The binder covered a mostly helical surface of the hemoglobin-like flavoprotein from Sinimarinibacterium flocculans, where nonpolar side chains lay among acidic and basic ones.

Target sequence: MNAEQIRLVRETWKLILPMRAAVAELFYSKLFELEPRLRPLFKSDLERQGEKLIAMLDAAVRGLDHPHVLGPALKDLGQRHVRYGASENDYGTVAVSLLWTLEQSLGAAFTVDARRAWTEAYATIVAMMHSR

Starting design, a 76-residue minibinder: SEEEEEEKFLEELEKESKETAKSTKDPEDRKEKLEKVKEKAEKKMKSDEFKELVNINFELYELVYDEEFASFFFRQ

Co-folded model of the target and the binder:
Amino acid sequence: MNAEQIRLVRETWKLILPMRAAVAELFYSKLFELEPRLRPLFKSDLERQGEKLIAMLDAAVRGLDHPHVLGPALKDLGQRHVRYGASENDYGTVAVSLLWTLEQSLGAAFTVDARRAWTEAYATIVAMMHSR
Amino acid sequence: SEEEEEEKFLEELEKESKETAKSTKDPEDRKEKLEKVKEKAEKKMKSDEFKELVNINFELYELVYDEEFASFFFRQ
């Protein structure tokens, strides 16, 4: 990712934060539509899961240009769940749900460049989760 | 250089944060212990940028070892 893409991700993320609860709910609704087999993974209620998801994304977005900070933690997260979530298909499903949710939530602010930047951000995060 | 010293401090902080989070099972106890580590690190910080990196580190480790957090790829 380049600096302009990181700036664009952060600028659009600031627009999401005030409506984060609705955004998280929309994300899970789409995710389970695309892949119903993921629903049993959520032992607590979706509101609590959404709060944790938003907190993780917030930290990841803020740290996109600091791989020495994100990398170790995301690697540990990936290793905890790599057995189940190692499939490229699962990451693709998450990406589709995330990008769709951002498009619905941001409307005109979700430009072609913003979509590209978020696609690269997600790919960067996934790469850190798979790093050795 | 000053940048190299900050990087080394962040690396040491990450190791302490990871060990604290990994060794503490109770979520409220884990949060309290991580906050103490963060407070010690904040006393040594001189720049707002460095403080932000420390915050990011602690927010991550509050979640990475949270067994109630279903990552998108975890199956029960």

All structures and binding outcomes described here were computed, and none was measured in an experiment.

## Round 1

V64Y/F73M gave a far poorer predicted binder and was discarded. Binder Val64 in helix 3 had rested against target Ala73, Asp76 and Leu77, and Phe73 in the terminal loop against target Val94 and Met129. The variant could not be placed reliably, so its contacts offered no explanation.

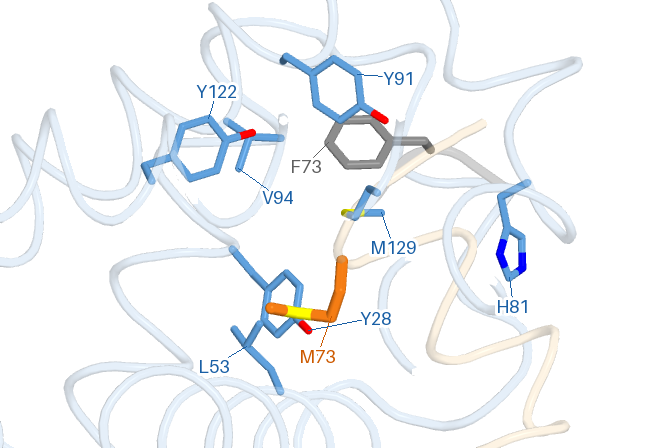
F73M, overlaid on the earlier pose near target Val94 and Met129, with the old side chain gray, the new one orange and target residues blue. The close-ups each come from a single predicted structure, whose polar contacts are dashed; a bond that most other predictions lack is treated as absent in the text.

## Round 2

E14V/D29E was predicted to be helpful, and the variant became the running best. In binder helix 1, Val14 kept the glutamate's contact with target Pro72 while removing a negative charge near target Asp76, plausibly easing repulsion. Binder Leu10 also gained contact with target Val69. Position 29 in helix 2 made no lasting contact in either form.

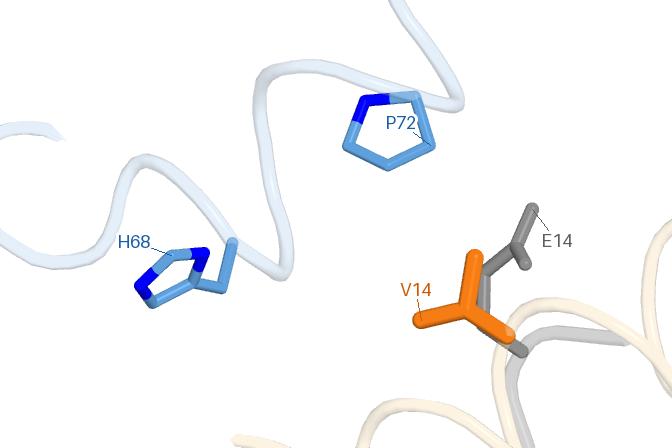
E14V beside target His68 and Pro72.

## Round 3

K18R/K43E/A70F left predicted binding about level and was not kept. Binder Arg18 in helix 1 preserved the salt bridge to target Asp76, while position 43 in helix 2 stayed outside the interface. In helix 4, Phe70 added target Leu41 and Tyr84 to alanine's contact with Phe42, but binder Ser71 lost its hydrogen bond to target His81, perhaps offsetting the gain.

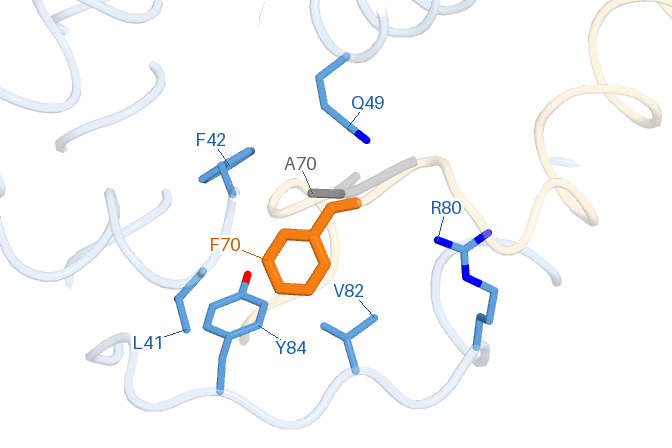
A70F among target Leu41, Phe42 and Tyr84.

## Round 4

K18R/E49K produced a better predicted binder and was carried forward. Binder Arg18 still paired with target Asp76, although near the like charge of Lys75. Lys49 in helix 3 gave up the glutamate's hydrogen bond to target His66. Neither change obviously explained the gain. Nearby, binder Tyr65 took over a hydrogen bond to target Asp76 from binder Tyr61, which turned to the backbone of target Ala73.

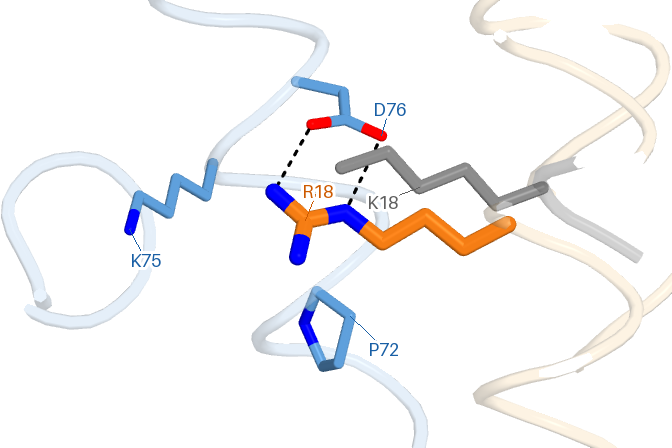
K18R near target Pro72, Lys75 and Asp76.

## Round 5

T24I/A70V was predicted to be harmless but no improvement, and was not retained. Binder Val70 extended its packing from target Phe42 to Leu41, Gln49 and Tyr84, while binder Tyr65 and Ser71 lost hydrogen bonds, a possible trade-off. Loop position 24 made no stable target contact.

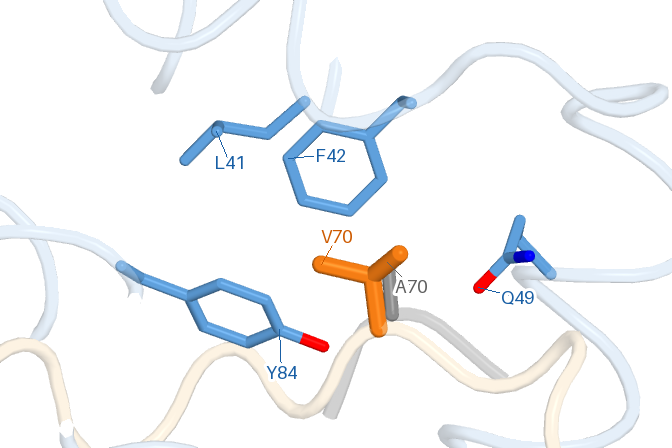
A70V with target Leu41, Phe42, Gln49 and Tyr84.

## Round 6

E52T/I56A, both in helix 3, was about neutral in prediction, so the running best stood. Binder Thr52 replaced a salt bridge to target Arg62 with packing and a backbone hydrogen bond. Ala56 kept target Ala59 and exchanged Arg62 for Leu70. Binder Leu60 gained contact with target Met56 and Leu74, possibly compensating for the smaller side chains.

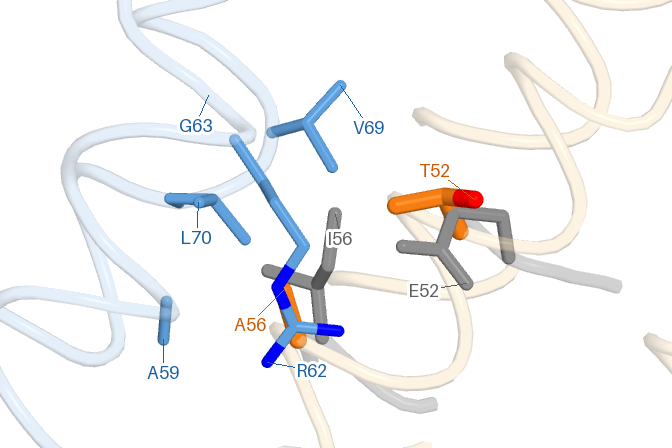
E52T/I56A near target Ala59, Arg62 and Leu70.

## Round 7

L63F/E68V was predicted to be very harmful and was dropped. In helix 3, binder Phe63 touched target Lys52, Ala55 and Met56, as leucine had. In helix 4, Val68 lost the glutamate's salt bridge to target Arg48 and its backbone hydrogen bond to Gln49. That polar loss was a plausible cause, though the bulkier ring may have contributed.

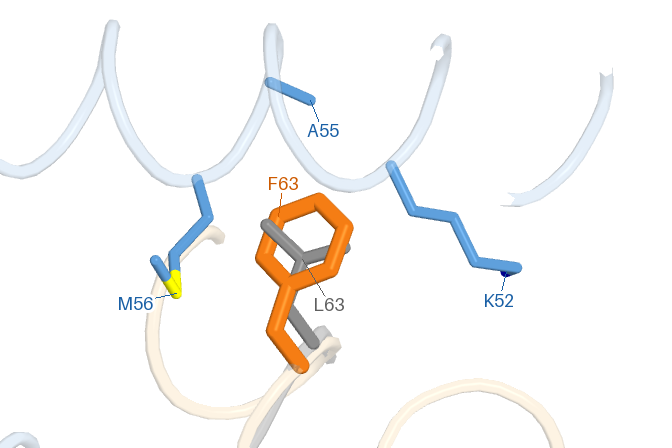
L63F against target Lys52, Ala55 and Met56.

## Round 8

With F9L/Y61M/A70V, the design became a better predicted binder and the new running best. The pose shifted, and binder position 70 left target Phe42 and Gln49 for Leu77, Arg80 and Tyr84. Met61 in helix 3 kept contact with target Ala73 without tyrosine's hydrogen bond, and position 9 in helix 1 remained outside the interface. Binder Lys22 gained a salt bridge to target Asp76. Since A70V had brought no gain in round 5, the benefit may have depended on the combination and its new pose.

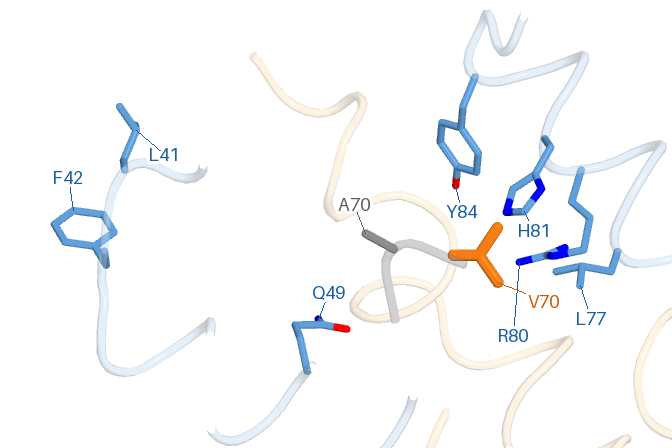
A70V with target Phe42, Leu77, Arg80 and Tyr84.

## Round 9

R18K/E59K made a poorer predicted binder and was set aside. Binder Lys18 still paired with target Asp76 but lost Pro72. In helix 3, Lys59 removed a like-charge encounter with target Asp58 but also broke the salt bridge to Arg62, which may have mattered more.

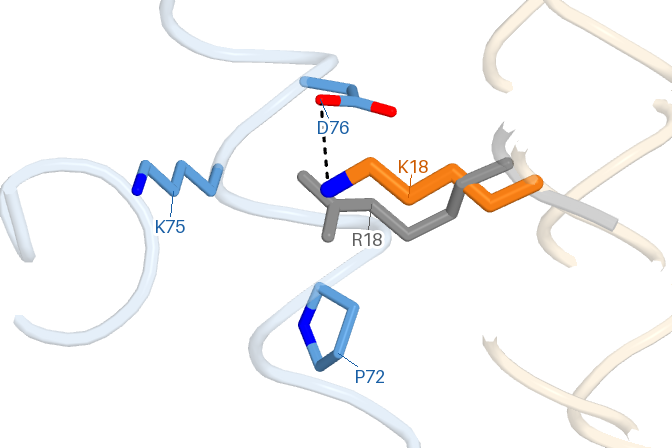
R18K beside target Pro72 and Asp76.

## Round 10

N57Q/L63M/F73A was predicted to be harmful and was not kept. In the running best, binder Phe73 lay against target Tyr28, Leu31, Phe32 and Leu38. Alanine lost this hydrophobic cluster, a likely cost, and the pose moved. In helix 3, Met63 lost target Lys52, while Gln57 gained packing against target Val69.

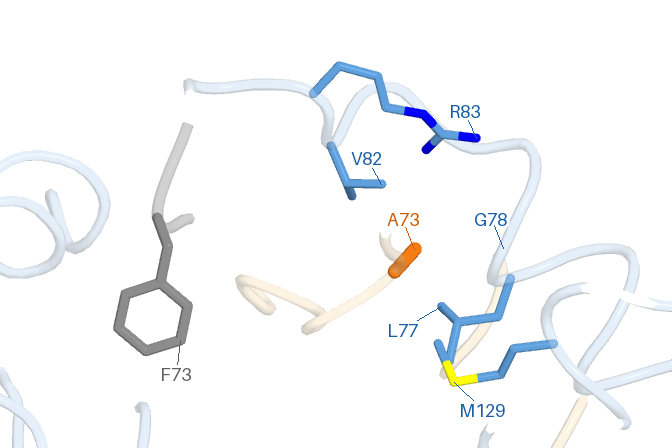
F73A, with the old binder overlaid on the new pose, near target Leu77 and Met129.

## Round 11

A far poorer predicted binder came from L60R/S71N, which was rejected. Binder Leu60 in helix 3 had sat among target Ala59, Leu70 and Ala73. Arginine hydrogen-bonded to the backbone there, but probably paid for placing a charge in nonpolar surroundings. In helix 4, Asn71 exchanged target Tyr84 for Leu77 and His81 as the pose shifted.

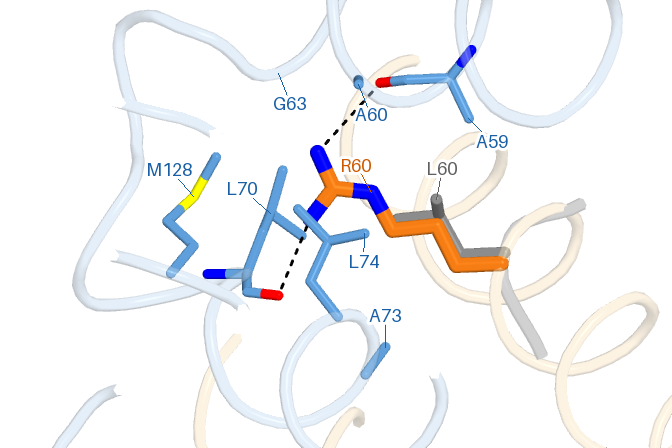
L60R among target Ala59, Leu70, Ala73 and Leu74.

## Round 12

V14E/F74Y was predicted to be strongly harmful, leaving the running best unchanged. Binder Glu14 kept target Pro72 but lost Val69, and binder Arg18 lost its salt bridge to target Asp76. This fitted the preference for valine suggested by round 2. However, Tyr74 in the terminal loop also left target Tyr84, Gly85 and Ala86 for His81, so the cost could have been shared.

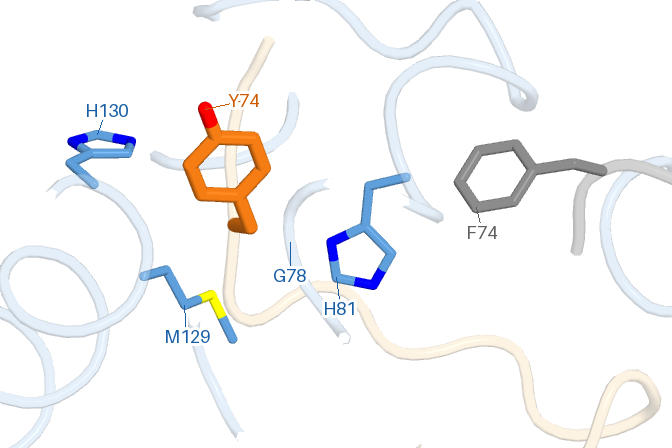
F74Y, with the old binder overlaid on the new pose, near target Gly78 and His81.

## Round 13

F69M/V70N, both in helix 4, yielded a poorer predicted binder and was discarded. Binder Met69 held target Lys52 and Met56 but lost Leu53. Asn70 gave up valine's packing and made a backbone hydrogen bond to target Gln49 in a shifted pose. Reduced nonpolar contact was a plausible cause.

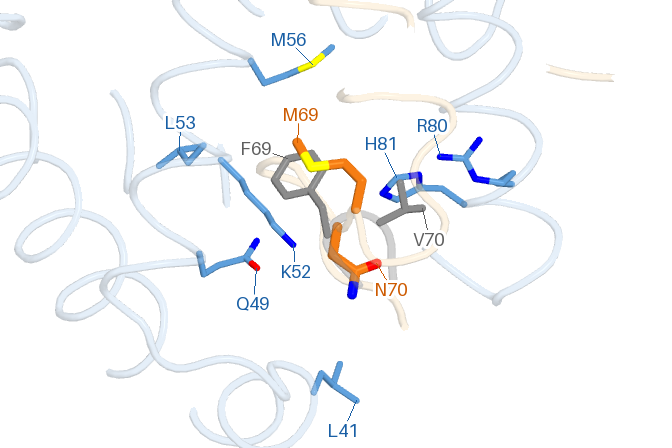
F69M/V70N near target Gln49, Lys52, Leu53 and Met56.

## Round 14

M61I/F73Q was harmful in prediction and went no further. Branched Ile61 of the binder only grazed target Ala73. Polar Gln73 left the hydrophobic cluster and scarcely reached target His81 and Tyr91 as the binder moved. Either loss of packing could have contributed.

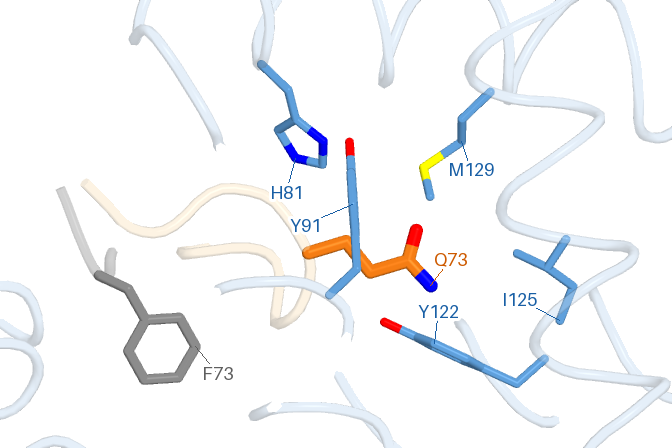
F73Q, with the old binder overlaid on the new pose, near target His81 and Tyr91.

## Round 15

E59D/F73M was predicted to be harmless, without displacing the running best. Binder Asp59 kept the salt bridge to target Arg62 and no longer lay close to Asp58. Met73 retained target Tyr28 and Leu31, though not Phe32 or Leu38, so a sizeable nonpolar side chain apparently sufficed. This cast suspicion on V64Y in round 1, although the parent pose had differed then.

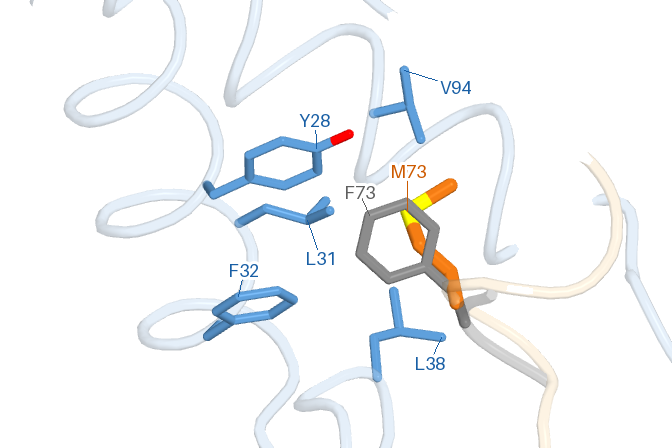
F73M with target Tyr28, Leu31, Phe32 and Leu38.

## Round 16

Y65M/F74L resulted in a poorer predicted binder and was dropped. Binder Tyr65 in helix 3 had hydrogen-bonded to target Asp76 and leaned on Arg80, whereas methionine, lacking the hydroxyl, only brushed Arg80. Leu74 moved from the target's Tyr84 to Ala86 stretch over to His81. The pose also shifted, and the two effects could not be separated.

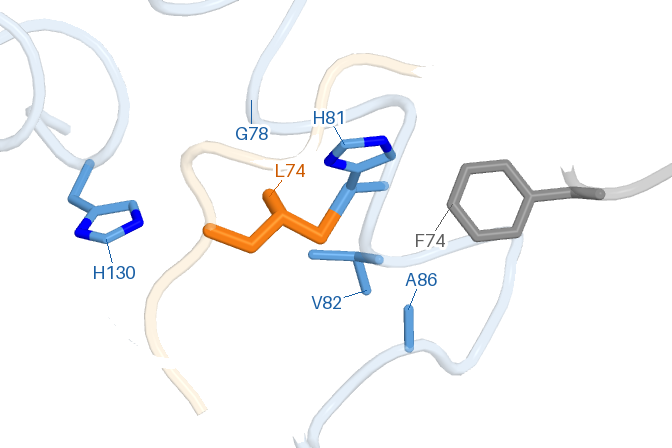
F74L, with the old binder overlaid on the new pose, near target His81 and Ala86.

## Round 17

R18K/V70M was predicted to be harmful and was not adopted. Binder Lys18 again kept target Asp76 and lost Pro72. Met70 settled against target Leu41, Phe42 and Gln49, and binder Lys22 lost its salt bridge to target Asp76, suggesting that the arrangement from round 8 had partly come undone.

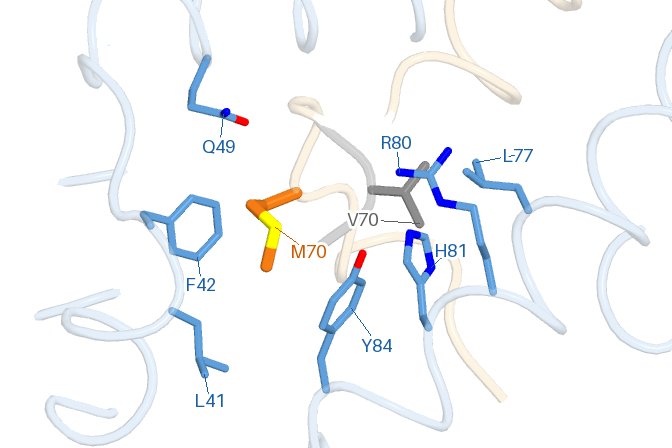
V70M with target Leu41, Phe42, Gln49 and Leu77.

## The final design

The best design overall came from round 8. It carried F9L/E14V/K18R/D29E/E49K/Y61M/A70V and was a far better predicted binder than the start, with a confidently modelled interface.

Final sequence: SEEEEEEKLLEELVKESRETAKSTKDPEERKEKLEKVKEKAEKKMKSDKFKELVNINFELMELVYDEEFVSFFFRQ

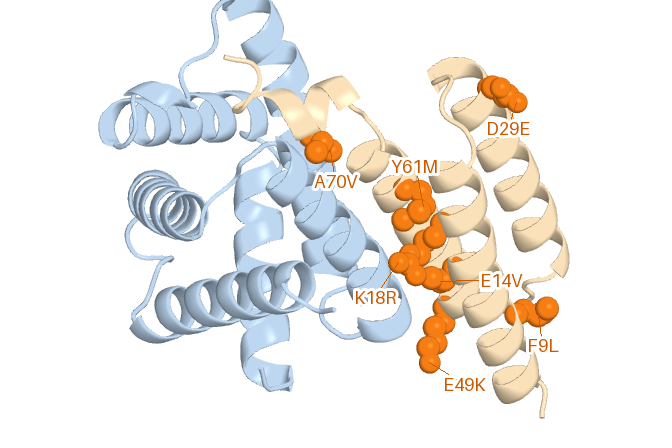
The final complex, with the target pale blue, the binder pale orange and side chains that differ from the start as orange spheres.

Because substitutions always came in groups, preferences at single positions remained inferences. The predictions favored a nonpolar core, with binder Leu60 against target Ala59, Leu70 and Ala73, Leu63 and Phe69 around target Met56, and Val70 against target Leu77 and Tyr84. They also favored Val14 beside target Pro72, phenylalanine or methionine at position 73 against target Tyr28 and Leu31, and Phe74 beside target Tyr84.

Around this core, they favored complementary polar groups: acids at binder positions 59 and 68 for target Arg62 and Arg48, and binder Arg18, Lys22 and Tyr65 for target Asp76. They disfavored designs with glutamate at binder position 14, a positive charge at 59 or 60, tyrosine at 64, valine at 68, asparagine or methionine at 70, a small or polar residue at 73, or tyrosine or leucine at 74.